Nanobody variants against a Spirochaetota ubiquitin-like domain-containing protein

The target, a ubiquitin-like domain-containing protein from unclassified Spirochaetota: MFTLSYKNRKEEFDKIEVSKIKEKFDIPARKNLYRINEKGDLEKLDDQTAPVKLKNNDELDALSDFTLGAE

The starting nanobody, numbered sequentially along its chain: EVQLQASGGGFVQPGGSLRLSCAASGYTSSIYYIGWFRQAPGKEREFVSAINLRDDSITYYADSVKGRFTISRDNSKNTVYLQMNSLRAEDTATYYCAPVNRDQSSGRLYGSIYWGQGTQVTVSS

Structure prediction before any mutation:
């Protein structure tokens, strides 16, 4: 059982699946899902990485793609 | 949606100073960094500096500007500044500000593309 937050909302999940997370938070499927650390840095999530990287009470965001260009 | 407006450019002699402003209008809830980029004619866009919106002490600079440029933020309003000192001819470019994200795994900074106007900085005698 995981509790995850997205903006002002918290939801509970029995297992970690990106599509189910997006569905429960009403996030459009085309957006990329990210874990946000305390500093505000991003980790992109997919079905392979989300079960490994997510922890209980993690903060999420959904963003459009970014272009590579900053260093 | 958020809009970022760069301003403050101008003409200056080598060794001079300018301060650029990046004013945000709208909601910034999904913006974690704001960064400055520049592009000279015939060259690719270059990262200049970035500041973390959750912790203003977290800043990044391209090697070419370290020690000369300082990024900062006005807590009262969503305005980010780039103080440019000891300007050189090579700093001549159009400067843009844009949202930036940092990838935790690689530490790399990624800029979002906003097709807004930049502000021209020209350093010439």
């Amino acid at each position: 059982m995981f509790t995850l937050s997205y903006k002002n909302r918290k939801e509970e999940f029995d297992k970690i699946e990106v599509s189910k997370i997006k569905e429960k938070f009403d996030i459009p499927a085309r957006k990329n899902l990210y874990r946000i650390n305390e500093k505000g840095d991003l980790e992109k999530l997919d079905d392979q990485t989300a079960p490994v990287k997510l922890k209980n009470n993690d903060e999420l965001d959904a963003l459009s793609d970014f272009t590579l260009g900053a260093e | 949606e958020v809009q970022l407006q760069a301003s403050g450019g101008g003409f200056v002699q080598p060794g001079g100073s300018l301060r650029l402003s990046c004013a945000a209008s709208g909601y910034t809830s999904s913006i974690y960094y704001i960064g400055w980029f520049r592009q000279a004619p015939g060259k690719e866009r270059e990262f200049v500096s970035a500041i973390n919106l959750r912790d203003d002490s977290i800043t990044y600079y391209a090697d070419s500007v370290k020690g000369r440029f300082t990024i900062s933020r006005d807590n009262s309003k969503n305005t980010v500044y780039l103080q440019m000192n000891s300007l050189r001819a090579e700093d001549t470019a159009t400067y843009y500000c844009a949202p930036v994200n940092r990838d935790q795994s690689s530490g790399r900074l990624y800029g979002s593309i906003y097709w807004g106007q930049g502000t021209q900085v020209t350093v010439s005698s």

Every structure here, and every gain, loss or neutral effect, was computed rather than measured.

1. The binder received serine in place of Arg54 and tryptophan in place of Tyr110. Arg54, in CDR2, had paired with target Glu59 and hydrogen-bonded to the Asn37 backbone; Tyr110, in CDR3, had rested on target Leu68. With these changes, binding was predicted to weaken. No reliable pose emerged, but serine presumably could not replace arginine's reach or charge.

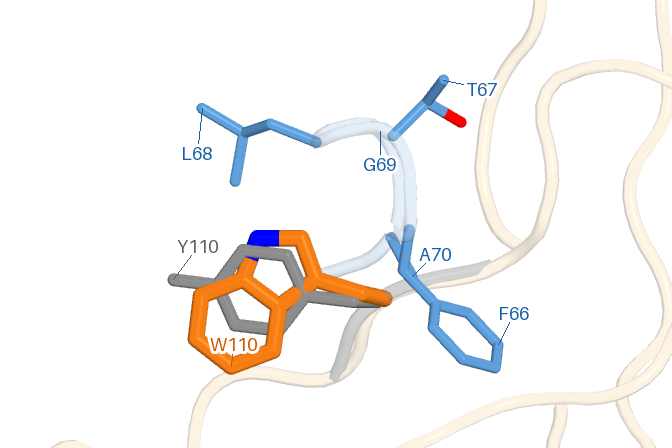
Tryptophan in place of Tyr110 near target Phe66 to Ala70, with the old side chain gray, the new one orange and target residues blue. Each close-up shows one of several predicted models, with close polar atoms joined by dashes; only those that persist from model to model count as bonds in the text.

2. Alanine went in place of Leu109 and methionine in place of Ser112, both in CDR3. Leu109 had grazed target Ala70 and Glu71, and Ser112 had lain against Phe66. Given this pair, the model expected greatly diminished binding. The complex was unresolved; methionine may have been too long to fit beside Phe66.

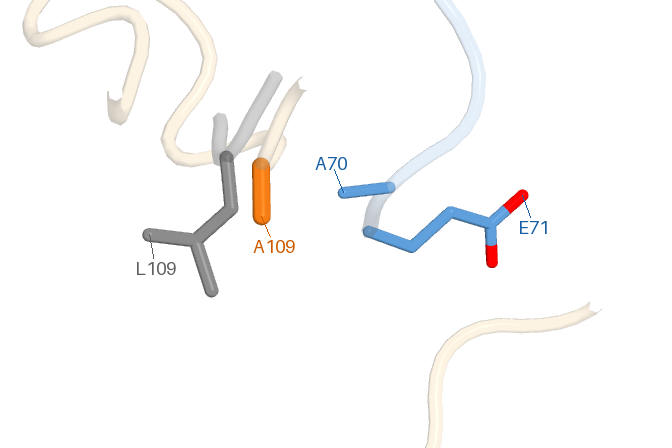
Alanine in place of Leu109, beside target Ala70 and Glu71.

3. This mutant had tyrosine in place of Ile58, which had leaned on target Lys39, and arginine in place of the lightly engaged Leu109. Predicted affinity moved sharply downward. Without a trustworthy pose, I could not assign the loss to either change.

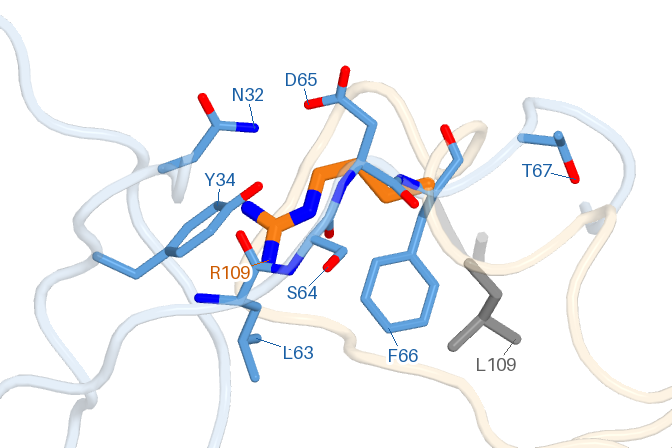
Arginine in place of Leu109, with target Tyr34 and Leu63 to Thr67.

4. CDR1 took leucine in place of Ser30 and threonine in place of Tyr32. Ser30 had hydrogen-bonded to target Lys7 and Asp61; Tyr32 had bonded to Asp61 and covered Ile36, Gly40 and Leu42. Computed binding stayed about level, and the starting design was kept. Leucine lay against Lys7 and threonine bonded to the Gly40 backbone, perhaps offsetting the losses, which included some CDR3 contacts.

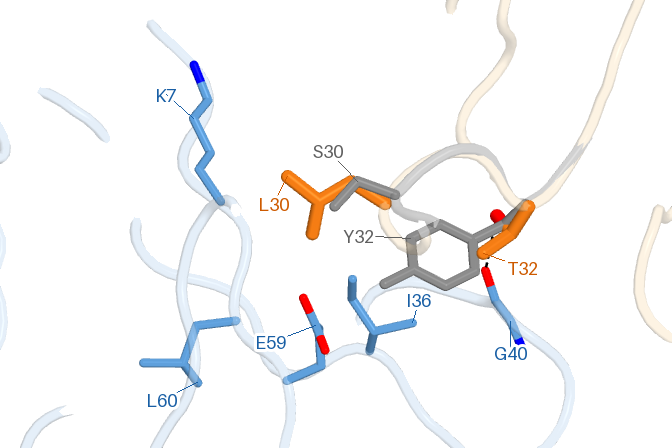
Leucine in place of Ser30 and threonine in place of Tyr32, near target Lys7, Ile36 and Gly40.

5. Next came glutamate in place of Tyr33 and phenylalanine in place of Gln104. Tyr33 had hydrogen-bonded to target Asp41, while Gln104, in CDR3, had touched Glu43 and bonded to Asn37 and the Leu42 backbone. The pair pushed predicted binding far downward. No dependable pose was found, though a glutamate facing Asp41 would probably be repelled.

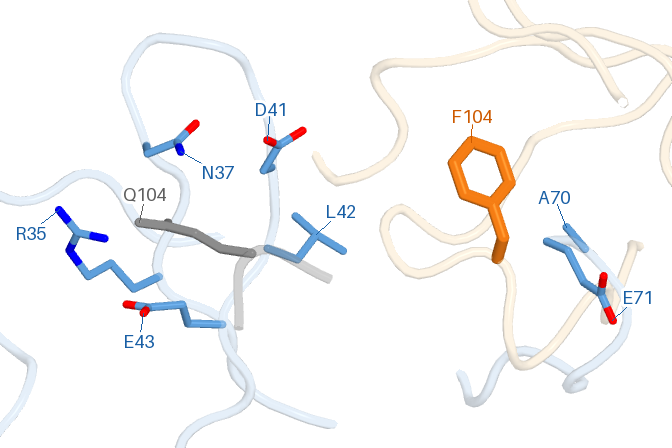
Phenylalanine in place of Gln104, near target Asn37, Leu42 and Glu43.

6. CDR2 received histidine in place of Arg54, the partner of target Glu59, and glutamate in place of Ile58, the neighbor of target Lys39. The modelled outcome was a large loss, with no settled pose. Histidine, shorter and mostly neutral, was probably a poor substitute in the salt bridge.

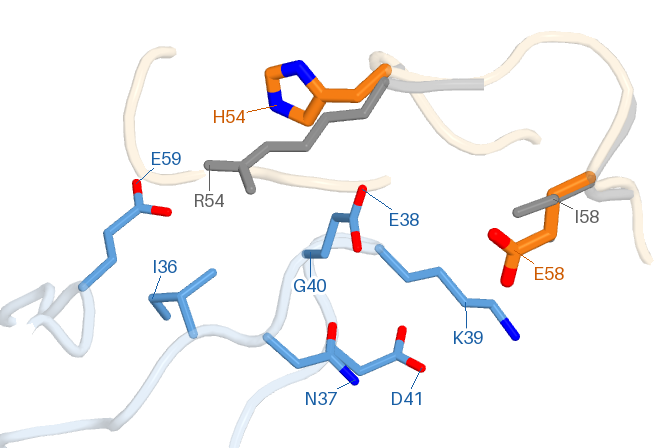
Histidine in place of Arg54 and glutamate in place of Ile58, near target Lys39 and Glu59.

7. Threonine went in place of Ser29, which had only brushed target Lys7, and asparagine in place of Arg54, which had reached Glu59. Binding was predicted to weaken greatly. The placement was uncertain, but losing the charge pair again seemed a plausible cause.

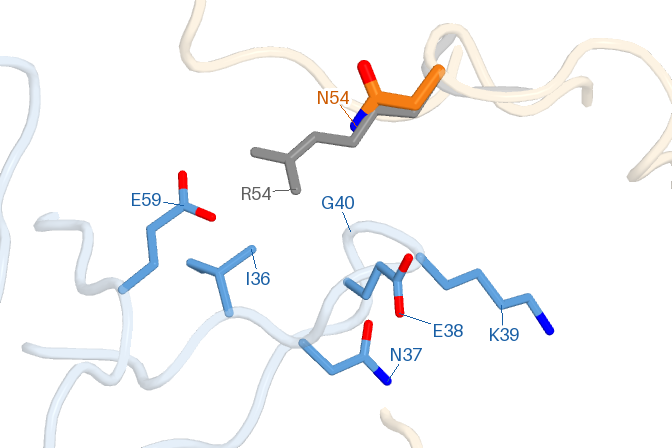
Asparagine in place of Arg54, near target Asn37 and Glu59.

8. This mutant carried tryptophan in place of Tyr32, which had covered target Ile36, Gly40 and Leu42, and serine in place of Leu109, at the edge of target Ala70. The model expected much poorer binding and offered no firm pose. The larger ring may have crowded a site that had accepted threonine.

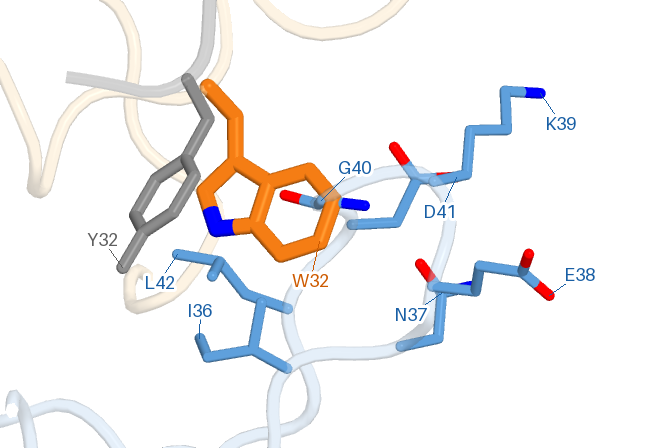
Tryptophan in place of Tyr32, beside target Ile36 to Leu42.

9. Asparagine in place of Arg54 was combined with aspartate in place of Ile113. The arginine had paired with target Glu59, and the CDR3 isoleucine had rested on Thr67. Predicted affinity moved downward. No credible complex resulted; giving up a salt bridge and a nonpolar contact could both have contributed.

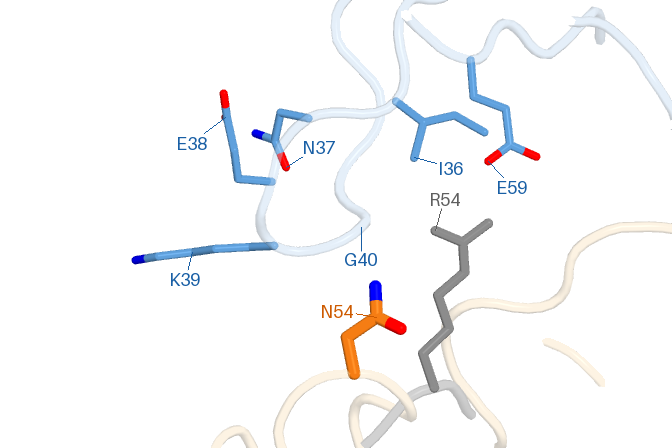
Asparagine in place of Arg54, with target Ile36 to Gly40 and Glu59.

10. The changes were isoleucine in place of Tyr33 and lysine in place of Arg102. Both old residues had held target Asp41, the tyrosine by a hydrogen bond and the CDR3 arginine by a salt bridge. Computed binding went down steeply, leaving the pose undetermined. Lysine retained the charge, but isoleucine could not hydrogen-bond, which may have mattered more.

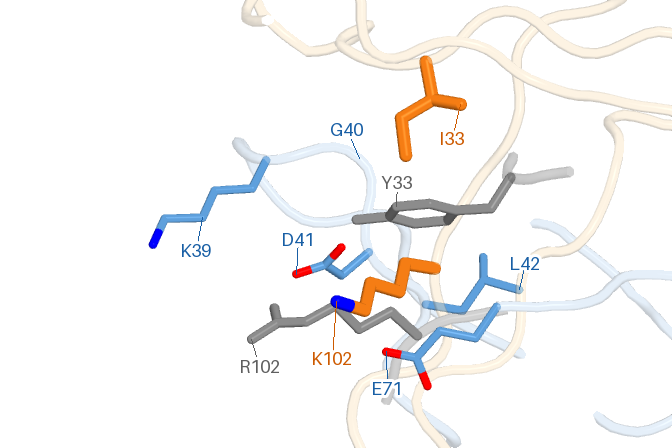
Isoleucine in place of Tyr33 and lysine in place of Arg102, around target Asp41.

11. Phenylalanine went in place of both Tyr32 and Asn52, which had hydrogen-bonded to target Asp61 and the Lys39 backbone, respectively. This pushed predicted binding a long way down. The model could not place the binder securely, perhaps because neither ring could supply the old polar contact.

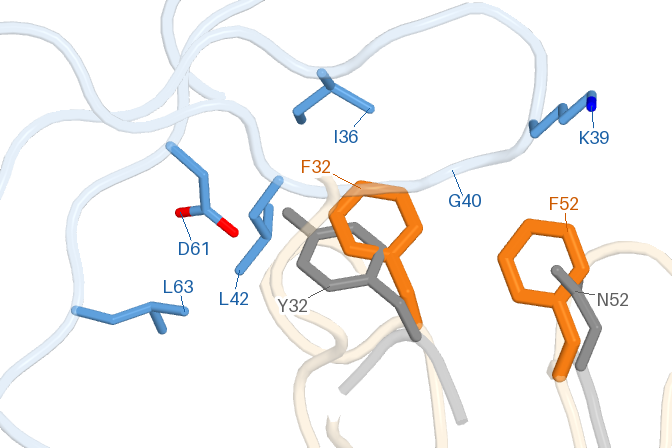
Phenylalanine in place of Tyr32 and Asn52, near target Lys39, Gly40 and Asp61.

12. CDR3 took tyrosine in place of Asn101 and alanine in place of Gln104. Asn101 had lain on target Leu42 and Phe66; Gln104 had contacted Asn37, Leu42 and Glu43. The predicted outcome was an improvement, making this the best design so far. Tyr101 lay against Leu42 and Leu63, and Ala104 touched Asp41 and Glu43 while keeping the backbone bond to Leu42. The ring probably suited the leucines better than an amide had, although the two changes were not separated.

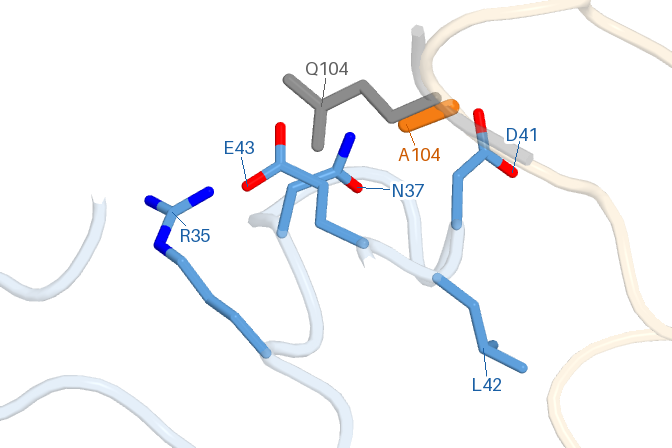
Alanine in place of Gln104, beside target Asp41, Leu42 and Glu43.

13. That design received isoleucine in place of Tyr27, which had no lasting target contact, and tyrosine in place of Asp103, which had skimmed target Leu42. Binding was predicted to weaken markedly. Ile27 remained unengaged, and Tyr103 reached target Tyr34 and Leu42, but binder Tyr32 lost Leu42 and traded Asp61 for Glu59. These contacts did not readily explain the drop.

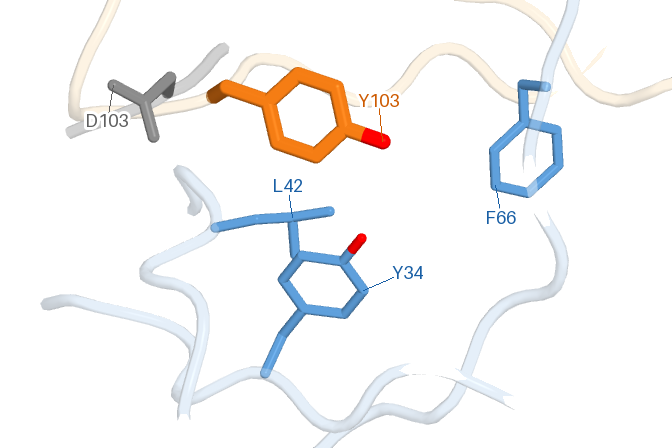
Tyrosine in place of Asp103, with target Tyr34, Leu42 and Phe66.

14. Leucine went in place of Tyr101, which had covered target Leu42 and Leu63, and lysine in place of the unengaged Arg108 in CDR3. The model expected improved binding, and this became the best design so far. The pose shifted: Leu101 met Leu42, Leu63 and Phe66, Lys108 lay along Leu68 and Glu71, and binder Pro99 reached Phe66, while Ser30 lost its hydrogen bonds. A closer nonpolar fit was a likely reason, though either change could have driven it.

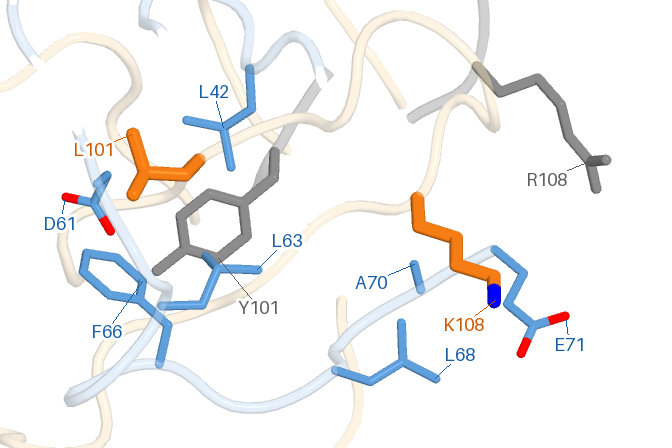
Leucine in place of Tyr101 and lysine in place of Arg108, near target Leu42, Leu63, Phe66, Leu68 and Glu71.

15. The new best took tyrosine in place of Leu101, which had reached target Leu42, Leu63 and Phe66, and aspartate in place of Ile113. Ile113 had by now spanned target Asp65 to Thr67, with a backbone bond to Asp65. Predicted affinity fell a long way. Tyr101 missed Phe66, Asp113 hardly reached Thr67, and binder Leu109 lost its backbone bond to Gly69. CDR3 appeared to loosen, possibly through repulsion from Asp65.

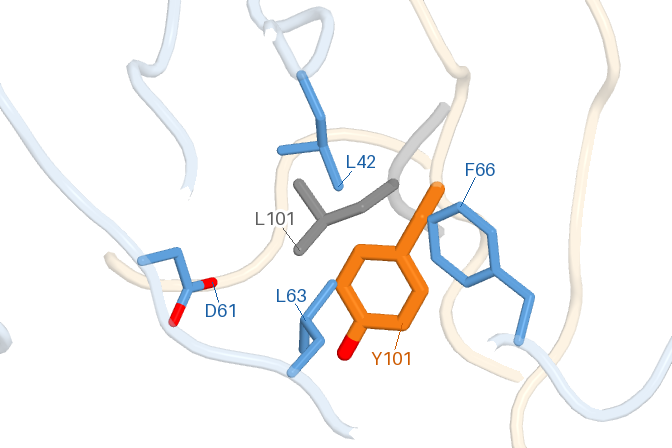
Tyrosine in place of Leu101, among target Leu42, Leu63 and Phe66.

16. Lysine went in place of Ala104, whose backbone had bonded to target Leu42, and glutamate in place of Tyr114, which had rested on target Asp65. Computed binding dropped heavily. Lys104 kept the bond and touched Glu43, but Glu114 disengaged and binder Ile113 lost its backbone bond to Asp65. Like charges may again have pushed the chains apart.

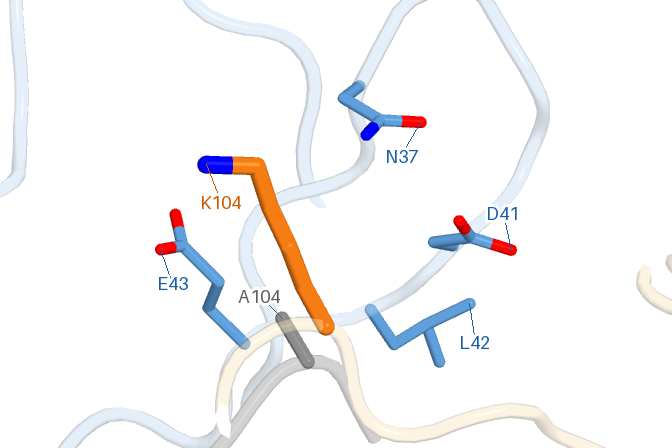
Lysine in place of Ala104, near target Asp41, Leu42 and Glu43.

17. CDR3 received tryptophan in place of Pro99, which had touched target Phe66, and valine in place of Gly111, whose backbone had paired with target Thr67. These sent predicted binding sharply downward. Val111 kept the pairing and touched Gly69, but Trp99 found no stable partner, and binder Tyr110 and Ile113 lost their Leu63 contact and Asp65 bond, respectively. The extra bulk may have distorted the loop.

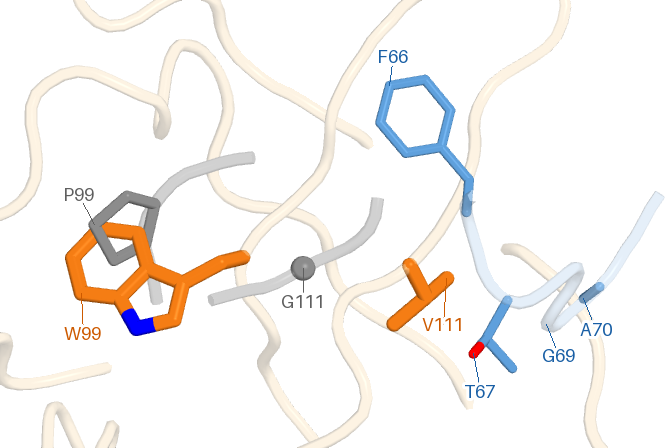
Tryptophan in place of Pro99 and valine in place of Gly111, near target Phe66, Thr67 and Gly69.

18. This mutant had lysine in place of Arg102, which had held target Asp41 and the Leu42 backbone, and phenylalanine in place of Ile113, which had spanned target Asp65 to Thr67. The predicted outcome was a large loss. Lys102 preserved arginine's contacts, whereas Phe113 made only glancing ones and binder Lys108 left Leu68 and Glu71. That pointed to a poorly fitting ring, without proving it.

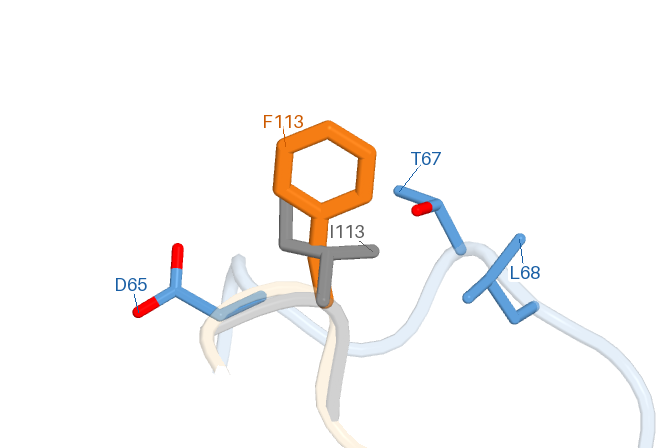
Phenylalanine in place of Ile113, near target Asp65, Thr67 and Leu68.

19. Asparagine went in place of Ser106, which had no regular target contact, and aspartate in place of Ile113, the backbone partner of target Asp65. Binding was predicted to weaken severely. Asn106 stayed unengaged; Asp113 hydrogen-bonded to Thr67 but gave up Asp65 and Phe66, and binder Leu109 lost its bond to Gly69. As in mutant 15, an acid here seemed to unsettle the backbone pairing.

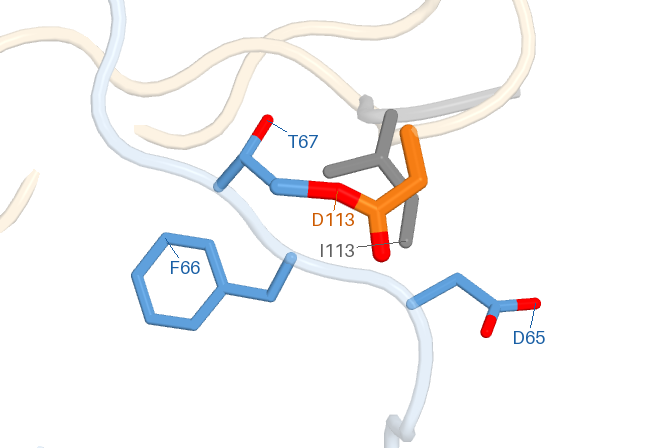
Aspartate in place of Ile113, beside target Asp65, Phe66 and Thr67.

The best design overall was mutant 14, with leucine in place of Asn101, alanine in place of Gln104 and lysine in place of Arg108. It was predicted to bind far better than the start, with moderate confidence in the interface.

Its sequence: EVQLQASGGGFVQPGGSLRLSCAASGYTSSIYYIGWFRQAPGKEREFVSAINLRDDSITYYADSVKGRFTISRDNSKNTVYLQMNSLRAEDTATYYCAPVLRDASSGKLYGSIYWGQGTQVTVSS

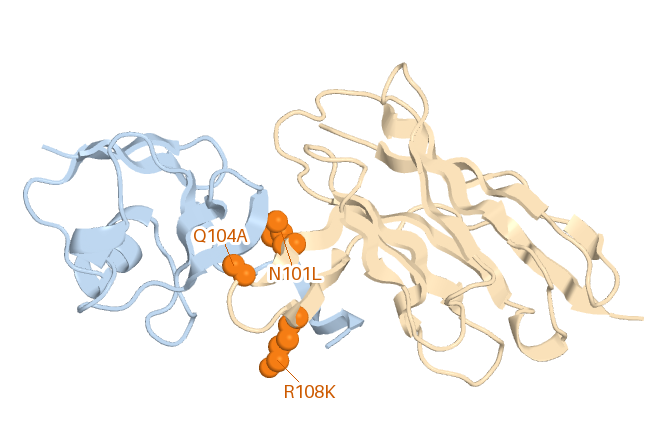
The final complex, with the target pale blue, the binder pale orange and the changed side chains as orange spheres.

The predictions favored a CDR3 whose backbone, at binder positions 109, 111 and 113, paired with the target's Asp65 to Ala70 stretch. Leucine at binder position 101 suited the nonpolar patch of target Leu42, Leu63 and Phe66, supported by binder Pro99, Tyr110 and Ile113, with Lys108 along target Leu68 and Glu71. Target Asp41 was served by a hydrogen-bond donor at binder position 33 and a positive charge at 102, while the backbone at 102 and 104 held target Leu42, with alanine sufficient at 104. Binder Tyr32, Asn52 and Arg54 lined the target's Ile36 to Gly40 turn, although Arg54's early salt bridge was absent from the best design.

The predictions disfavored acids at binder positions 33, 113 and 114, all near target aspartates, as well as large rings at 52, 99 and 113 and replacements of Arg54 or Leu109. Because every mutant carried two changes, these preferences for individual positions remained inferences.